Nanobody design against a HIT domain-containing protein

The target is a HIT domain-containing protein, a member of the histidine triad family. The sequence used here may represent just one domain of it.

Target sequence: MTLFSKIVAGEIPSYRCAENEEFYAFLDISPLSQGHTLVIPKREEDYFFDLTDEELSRMMVFTKRVARAIKTAFPCLKVGMAVLGLEVNHAHIHLVPMKTEGDMDFRKEKLQLSAEEMQQTAHKILTTFEAEK

The binding site consists mostly of loops, including the target's E11 to P13, D28 to P31, G85 to N89 and K110 to Q112, together with L3 and K6 on a helix near the N-terminus. The binder is a nanobody of 112 residues, numbered sequentially along the chain rather than by an antibody convention.

Starting nanobody: EVQLVESGGGLVQAGGSLRLSCVASGITLKNKILAWYRQPPGNERDWVATIINSNLTYADSVKGRFTVSRDNAKNTLYLQMNSLEPEDTATYYCWDNRRDIWGQGTLVTVSS

Predicted complex (target, then binder):
């Protein structure tokens, strides 16, 4: 059972940003920038490109909605998107608010936000996500 | 071979303190995603705390009493347990996310 499956099951707490029946979005706890969000399928699948075409299509639509909520909630030029997957064996998309391309440097020092800051960030994204169609 | 070995468990009176160690071999713990779990007698494993890079999260039941730290030079993860209660009695395990590997556990018994 992967770290992200434990989060979906509620065993490990997370900062929820968005959710539907198939997908879950939550803050990366080691963010590159404020609002750095992970989008995952609730179904445990290791390799992103082993998801079915139908799953990928629905996942991308959900991801688009999450990205719009992030951009509305935080000042950034664009929301960057990346799939890596070497740290956690559960397919996930990174959504990173960017002002420069350097904001997508996964080797850089990560932000340290307080629990209160993380909670407020997630709430802002969630409220925006739920207000959008 | 990758191994995680917990130690530091024992019998302690309520209100006391213990520090648990998880020594890794075959992998380096720097920048790894790691967690502490505990299994009370006759119950399922419960999540205690997670470390992701420098970020720490704790179960509500242990917040303010337990502290996780990592010593990269010794390749060791620590769990400092203060203000122990009888409900903290359990076998404590460290867990490596990437390989889904558990240590053998170390028993902590808190007497009332």
């Amino acid at each position: 059972m992967t770290l992200f499956s434990k989060i979906v099951a509620g065993e490990i707490p997370s900062y929820r940003c968005a959710e539907n029946e198939e997908f879950y979005a939550f803050l990366d706890i080691s963010p590159l920038s404020q609002g750095h969000t992970l989008v995952i399928p609730k179904r445990e699948e290791d390799y992103f490109f082993d998801l079915t075409d139908e799953e990928l299509s629905r996942m991308m639509v959900f991801t688009k909605r999450v990205a719009r909520a992030i951009k509305t909630a935080f000042p950034c030029l664009k929301v960057g998107m990346a799939v890596l997957g070497l740290e956690v064996n559960h397919a996930h998309i990174h959504l990173v608010p960017m002002k420069t391309e350097g904001d997508m440097d996964f080797r850089k020092e990560k932000l340290q936000l307080s629990a209160e800051e993380m909670q407020q960030t997630a709430h802002k994204i969630l409220t925006t996500f739920e207000a959008e169609k | 071979e990758v191994q995680l070995v917990e130690s530091g468990g024992g019998l302690v009176q309520a209100g006391g303190s213990l520090r648990l160690s998880c020594v890794a071999s075959g992998i380096t713990l720097k920048n790894k995603i790691l967690a502490w779990y505990r299994q009370p007698p006759g119950n399922e494993r419960d999540w205690v705390a997670t470390i992701i890079n420098s970020n720490l999260t704790y179960a509500d039941s242990v917040k303010g009493r337990f502290t996780v730290s990592r010593d990269n030079a010794k390749n060791t993860l620590y769990l400092q347990m203060n203000s122990l209660e009888p409900e903290d009695t359990a076998t404590y395990y460290c867990w490596d996310n990437r390989r889904d590997i558990w240590g053998q556990g170390t028993l902590v018994t808190v007497s009332s």

All structures and outcomes below are computed predictions, and none has been checked by experiment. Each mutant carries one change to the running best, which at first is the starting nanobody.

The change N97→D, in the nanobody's CDR3, is predicted to hurt binding greatly. N97 makes a hydrogen bond to the backbone of the target's E87, whereas the mutant cannot be placed on the target with confidence. Aspartate has nearly the shape of asparagine, but it cannot donate a side-chain hydrogen bond and it brings a negative charge close to a glutamate. Either difference could explain the loss, and N97 stays.

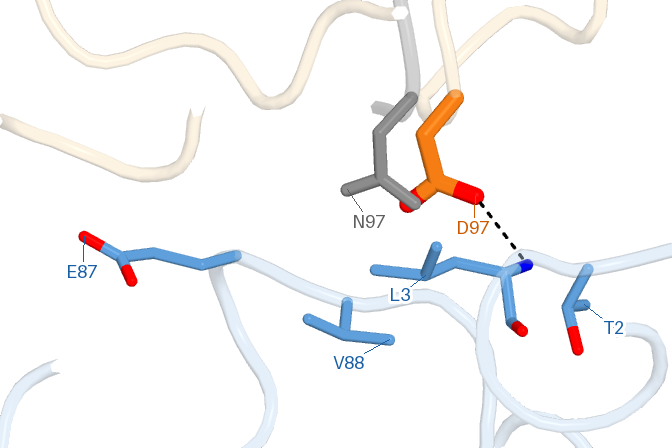
N97→D is shown with the target's T2, L3, E87 and V88, with the old side chain in gray, the new one in orange and target residues in blue. Dashes in these pictures mark polar contacts in a single prediction; only those that persist from model to model count as bonds in the text.

The R98→K mutant, also in CDR3, is predicted to bind the target better. R98 uses only its backbone to hydrogen-bond to the target's N89. K98 keeps that bond, adds side-chain hydrogen bonds to N89 and to the backbone of the target's L86, and rests against N89. Both residues are positive, so the gain probably comes from fit, with lysine's compact amino group suiting this loop better than arginine's broad guanidinium. This mutant becomes the running best.

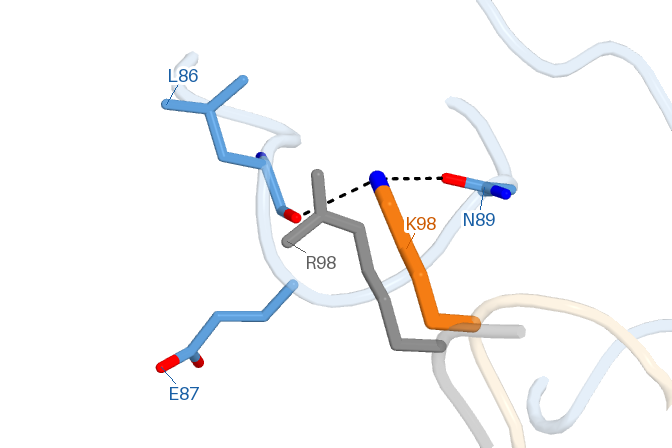
R98→K is shown beside L86, E87 and N89 of the target.

The N55→L mutant, in CDR2, performs worse than the running best in the predictions. N55 lies against the target's I29 and hydrogen-bonds to both the I29 backbone and S30. Leucine preserves the contact with I29 but has no polar group to make those bonds, and the neighboring S54 also loses its hydrogen bond to the target's Q112. Nonpolar contact alone appears insufficient here, and the change is dropped.

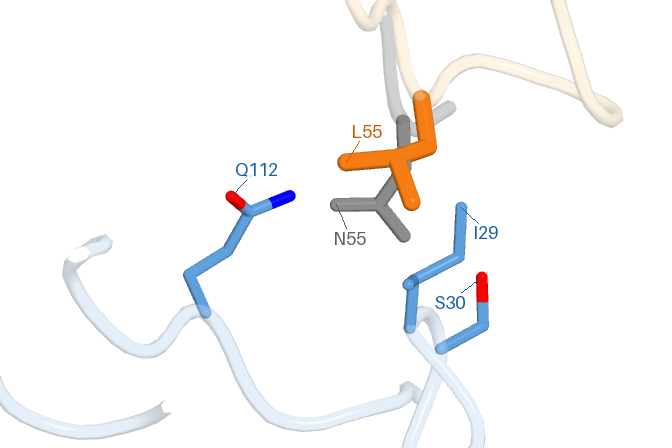
N55→L is shown near the target's I29, S30 and Q112.

For I33→S, in CDR1, the computed verdict is a large loss. I33 sits against L3 on the target's helix, and with serine the model finds no reliable arrangement of the complex. A small polar side chain probably cannot cover the leucine as isoleucine does. I33 is retained.

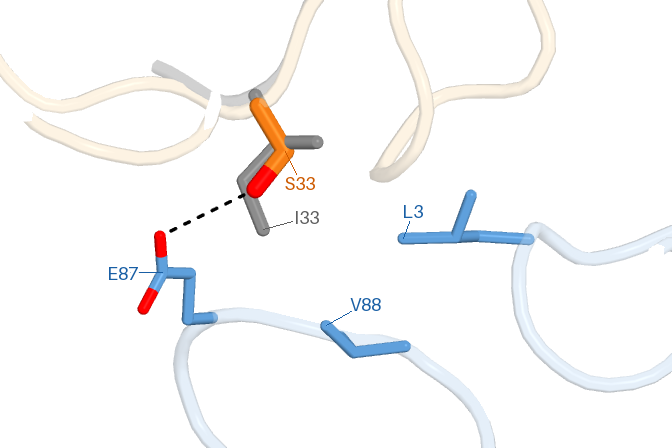
I33→S is shown with target residues L3, E87 and V88.

With I52→G installed in CDR2, the nanobody is expected to be an inferior binder. I52 leans on the target's I29, while glycine makes no lasting contact. Nearby, S54 trades its side-chain hydrogen bond to the target's Q112 for one from its backbone. Removing the side chain likely leaves a gap against I29, and the running best is unchanged.

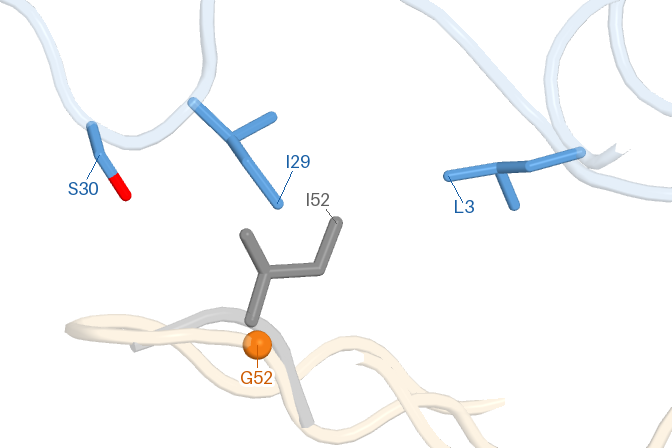
I52→G is shown alongside the target's L3, I29 and S30.

The change N97→Q seems not to matter for predicted binding. Glutamine keeps asparagine's hydrogen bond to the backbone of the target's E87 and also touches the target's L3. Set beside the aspartate result, this suggests that the neutral amide is what counts and that an extra methylene can be accommodated. With no clear gain, the running best keeps N97.

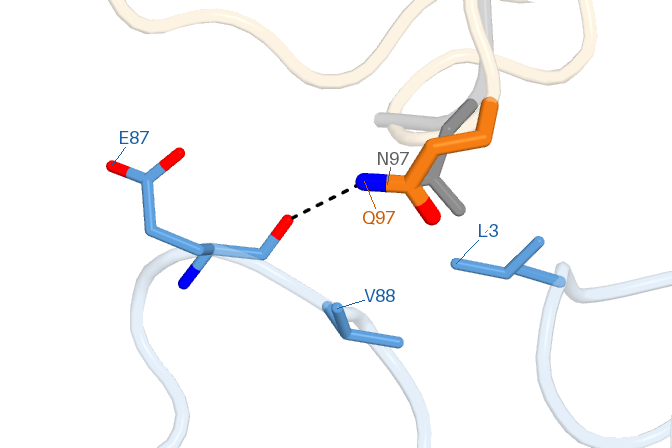
N97→Q is shown with L3, E87 and V88 of the target.

The N97→Y mutant is predicted to bind the target far worse. In place of a complex with N97 bonded to the target's E87 backbone, the model gives no dependable binding position. Tyrosine can donate a hydrogen bond, but its hydroxyl sits at the far end of a large, rigid ring that probably cannot fit where an amide does. It is not carried forward.

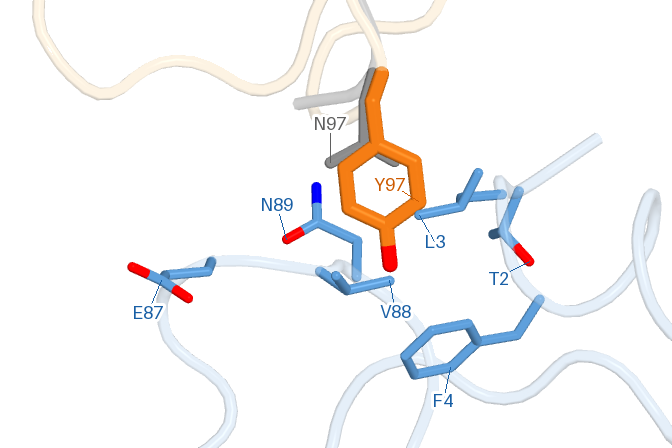
N97→Y is laid onto the earlier design's pose, among the target's T2, L3, F4, E87, V88 and N89.

Against the target, the I33→K mutant is computed to perform far worse than the running best. Isoleucine's contact with the target's L3 again gives way to a complex that cannot be modelled confidently. Lysine has ample hydrocarbon, but it is flexible and ends in a charge. With the serine result, this points to a need for a compact nonpolar side chain, and I33 remains.

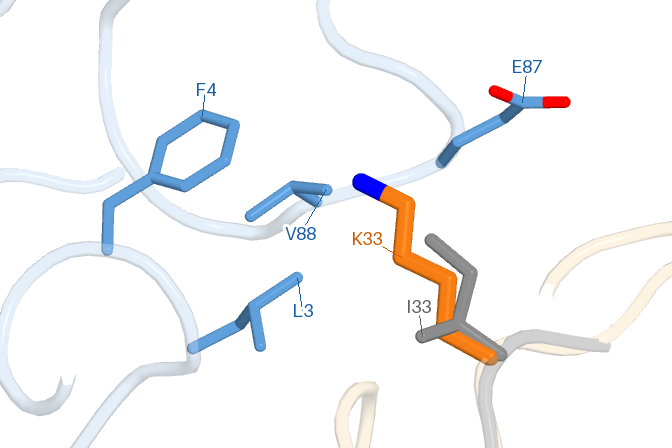
I33→K is superimposed on the earlier design's pose, with the target's L3, F4, E87 and V88.

For I52→K, the predicted verdict is a large gain. Where isoleucine touches only the target's I29, lysine lies along I29 and S30 and forms salt bridges with the target's D28 and E87. The rest of CDR2 gains hydrogen bonding too: N53 to the target's S30, the S54 backbone to its Q112, and N55 to its L111 backbone. Lysine seems to serve a double purpose, its hydrocarbon stem replacing the isoleucine while its charged tip joins acidic residues from separate target loops. The running best now carries K52 and K98.

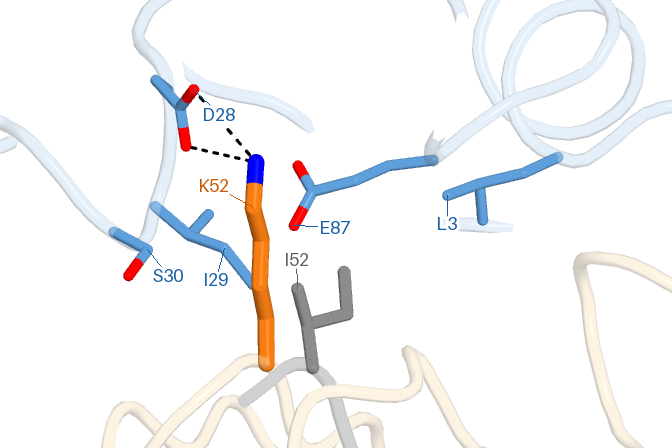
I52→K is shown with the target's L3, D28, I29, S30 and E87.

With R99→D installed in CDR3, the nanobody is predicted to be a superior binder. Neither arginine nor aspartate makes a persistent contact with the target, so the contacts do not explain the gain. An effect on loop shape or overall charge is possible but unproven. D99 joins K52 and K98 in the running best.

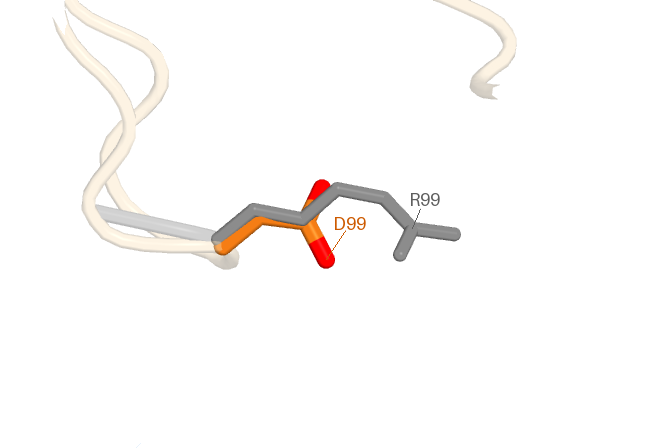
R99→D is shown alone, with no target residue close enough to be drawn.

The change N97→V appears to hurt predicted binding severely. In the current running best, N97 touches the target's L3 as well as bonding to its E87 backbone, but the valine mutant has no trustworthy placement. Valine might suit a neighboring leucine, yet its side chain cannot hydrogen-bond. This agrees with the inference that the position needs an amide, and N97 is kept.

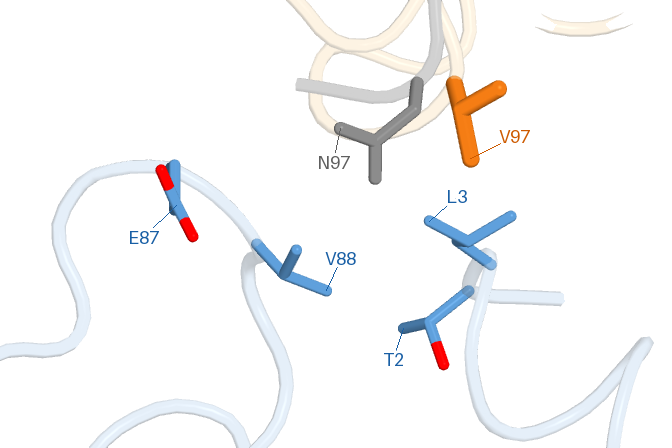
N97→V is laid onto the earlier design's pose, next to the target's T2, L3, E87 and V88.

The N55→F mutant is expected to bind the target worse. N55 at this stage lies against the target's I29 and S30 and hydrogen-bonds to S30 and to the backbones of I29 and L111. Phenylalanine spreads over I29, S30, K110, L111 and Q112 but makes none of those bonds. Although K52 gains a hydrogen bond to the target's S30, N53 loses its own. The framework residue Y37, which in the running best touches and hydrogen-bonds to the target's E11, also lets go. Broader contact apparently does not repay the lost polar interactions, and the change is discarded.

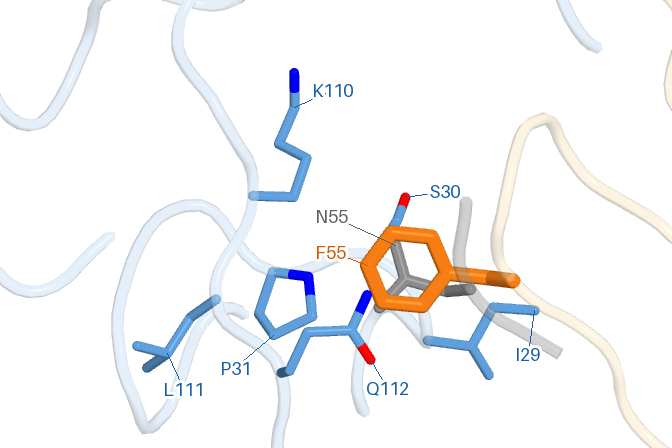
N55→F is shown with the target's I29, S30, P31, K110, L111 and Q112.

In the predictions, the K52→R mutant performs far worse than the running best. Arginine keeps the salt bridges to the target's D28 and E87, but it rests against E87 instead of I29 and S30. The nanobody's I33 gains contact with E87, while Y37 loses the target's E11 and N53 loses its bond to the target's S30. Positive charge alone is thus not enough, and the bulkier guanidinium may shift how the nanobody sits. K52 stays.

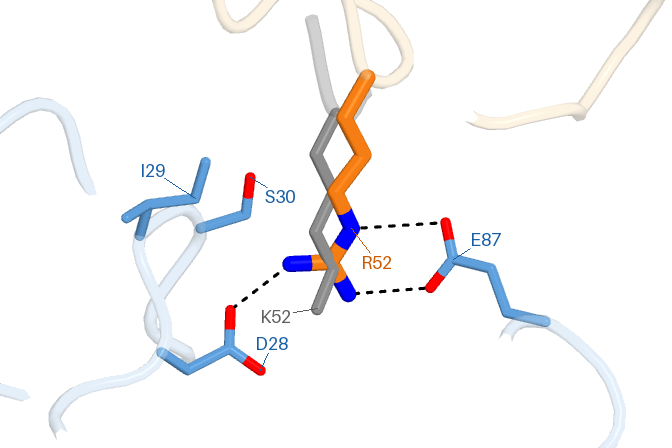
K52→R is shown beside D28, I29, S30 and E87 of the target.

For D100→T, in CDR3, the computed verdict is a large loss. D100 only grazes the target's M1, yet with threonine the model cannot settle on a convincing complex. So faint a contact does not account for the result, and aspartate may instead support the shape of CDR3. The running best keeps D100.

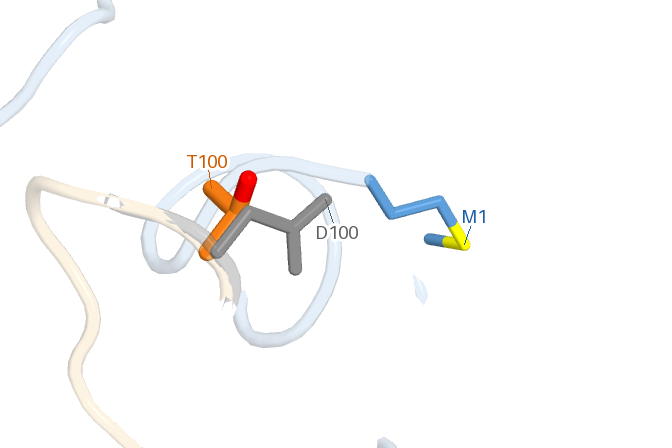
D100→T is superimposed on the earlier design's pose, with the target's M1.

With N55→G installed, the nanobody is predicted to be a far inferior binder. Glycine has no side chain to reproduce N55's contacts with the target's I29, S30 and L111, and no reliable complex emerges. Leucine and phenylalanine at least preserve some packing, whereas glycine gives up that as well as the hydrogen bonds and may loosen CDR2. N55 is retained.

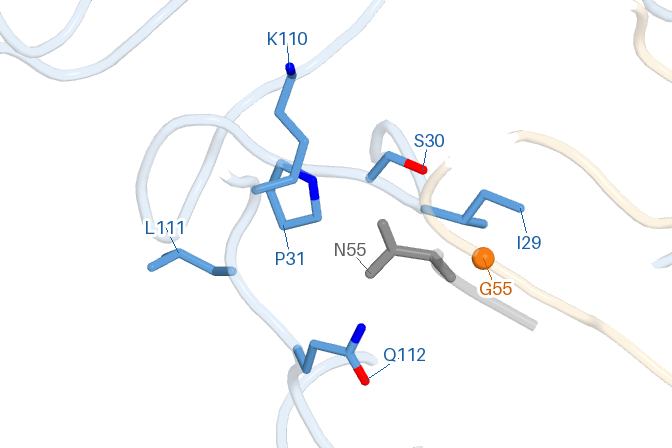
N55→G is shown near the target's I29, S30, P31, K110, L111 and Q112.

The change I33→T is expected to hurt binding greatly. I33 nestles against the target's L3, while the threonine mutant cannot be positioned with confidence. Threonine shares isoleucine's branching but is shorter and carries a hydroxyl, so branching alone seems insufficient. As with serine and lysine, the likely problem is lost hydrophobic fit, and the change is dropped.

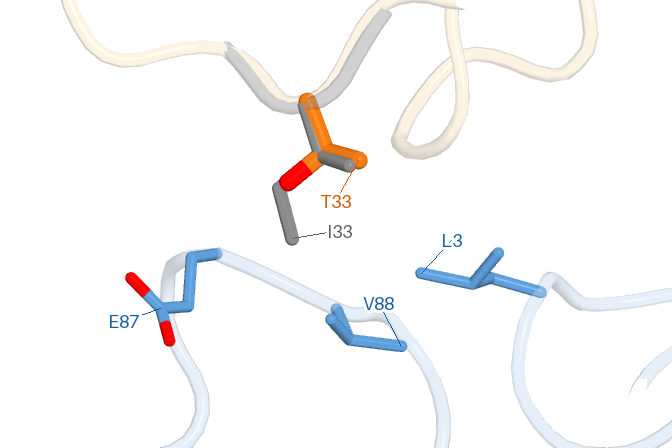
I33→T is laid onto the earlier design's pose, with the target's L3, E87 and V88.

The N53→G mutant, in CDR2, is predicted to bind the target worse. N53 hydrogen-bonds to the target's S30, and glycine makes no consistent contact. The missing bond is the simplest explanation, although added flexibility could contribute. The running best keeps N53.

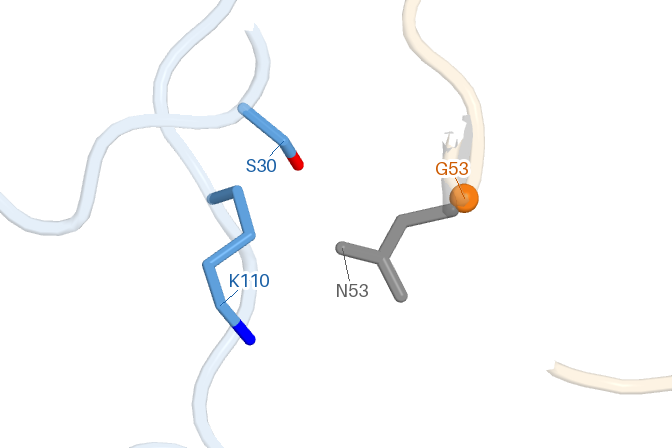
N53→G is shown with S30 and K110 of the target.

Against the target, the K52→N mutant is computed to perform far worse than the running best. Asparagine still touches the target's I29 but loses lysine's contact with S30 and its salt bridges to D28 and E87. As with arginine, Y37 parts from the target's E11 and N53 loses its bond to the target's S30. A short, neutral side chain presumably lacks both the reach and the charge for the acidic pair, so K52 remains.

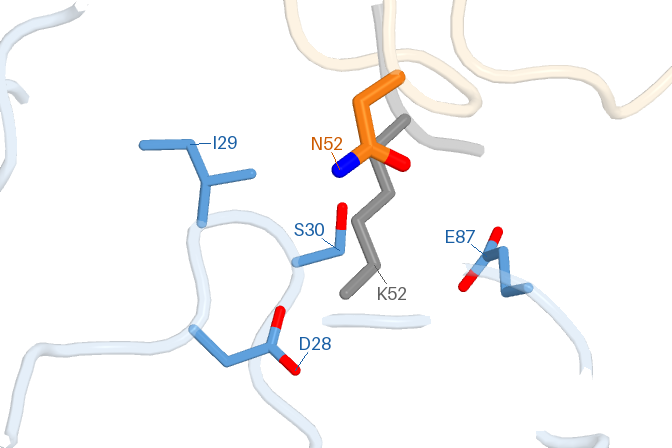
K52→N is shown alongside the target's D28, I29, S30 and E87.

The best design overall carries I52→K, R98→K and R99→D. It is predicted to bind far better than the starting nanobody, and its interface is modelled with confidence.

Final nanobody: EVQLVESGGGLVQAGGSLRLSCVASGITLKNKILAWYRQPPGNERDWVATIKNSNLTYADSVKGRFTVSRDNAKNTLYLQMNSLEPEDTATYYCWDNKDDIWGQGTLVTVSS

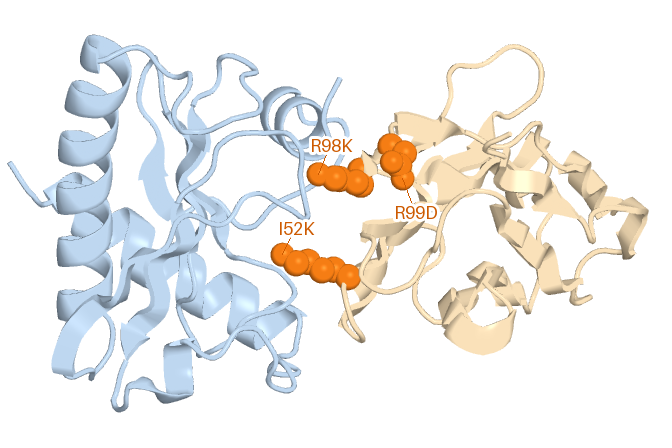
The whole final complex is shown with the target in pale blue, the nanobody in pale orange and the side chains that differ from the start as orange spheres.

The predictions favor a binder that combines a hydrophobic contact on the target's helix with well-fitted polar groups on its loops. In CDR1, they favor isoleucine at position 33, against the target's L3. In CDR2, they favor lysine at 52, which lies along the target's I29 and S30 while pairing with D28 and E87, and asparagines at 53 and 55 to hydrogen-bond to S30 and, from 55, to the target's backbone. In CDR3, they favor an amide at 97, either asparagine or glutamine, for the target's E87 backbone, and lysine at 98 for its L86 and N89. Aspartate is preferred at 99 and 100 for reasons the contacts do not reveal. The nanobody's Y37, W47, S54, T57 and W95 complete the modelled interface, but no mutant tests them directly.

The changes to avoid, according to the predictions, are small polar or charged residues at 33, nonpolar replacements at 55, glycine at 52, 53 or 55, acidic, aromatic or branched nonpolar residues at 97, and threonine at 100. Keeping the charge is no guarantee of keeping the fit, since lysine is favored over arginine at both 52 and 98.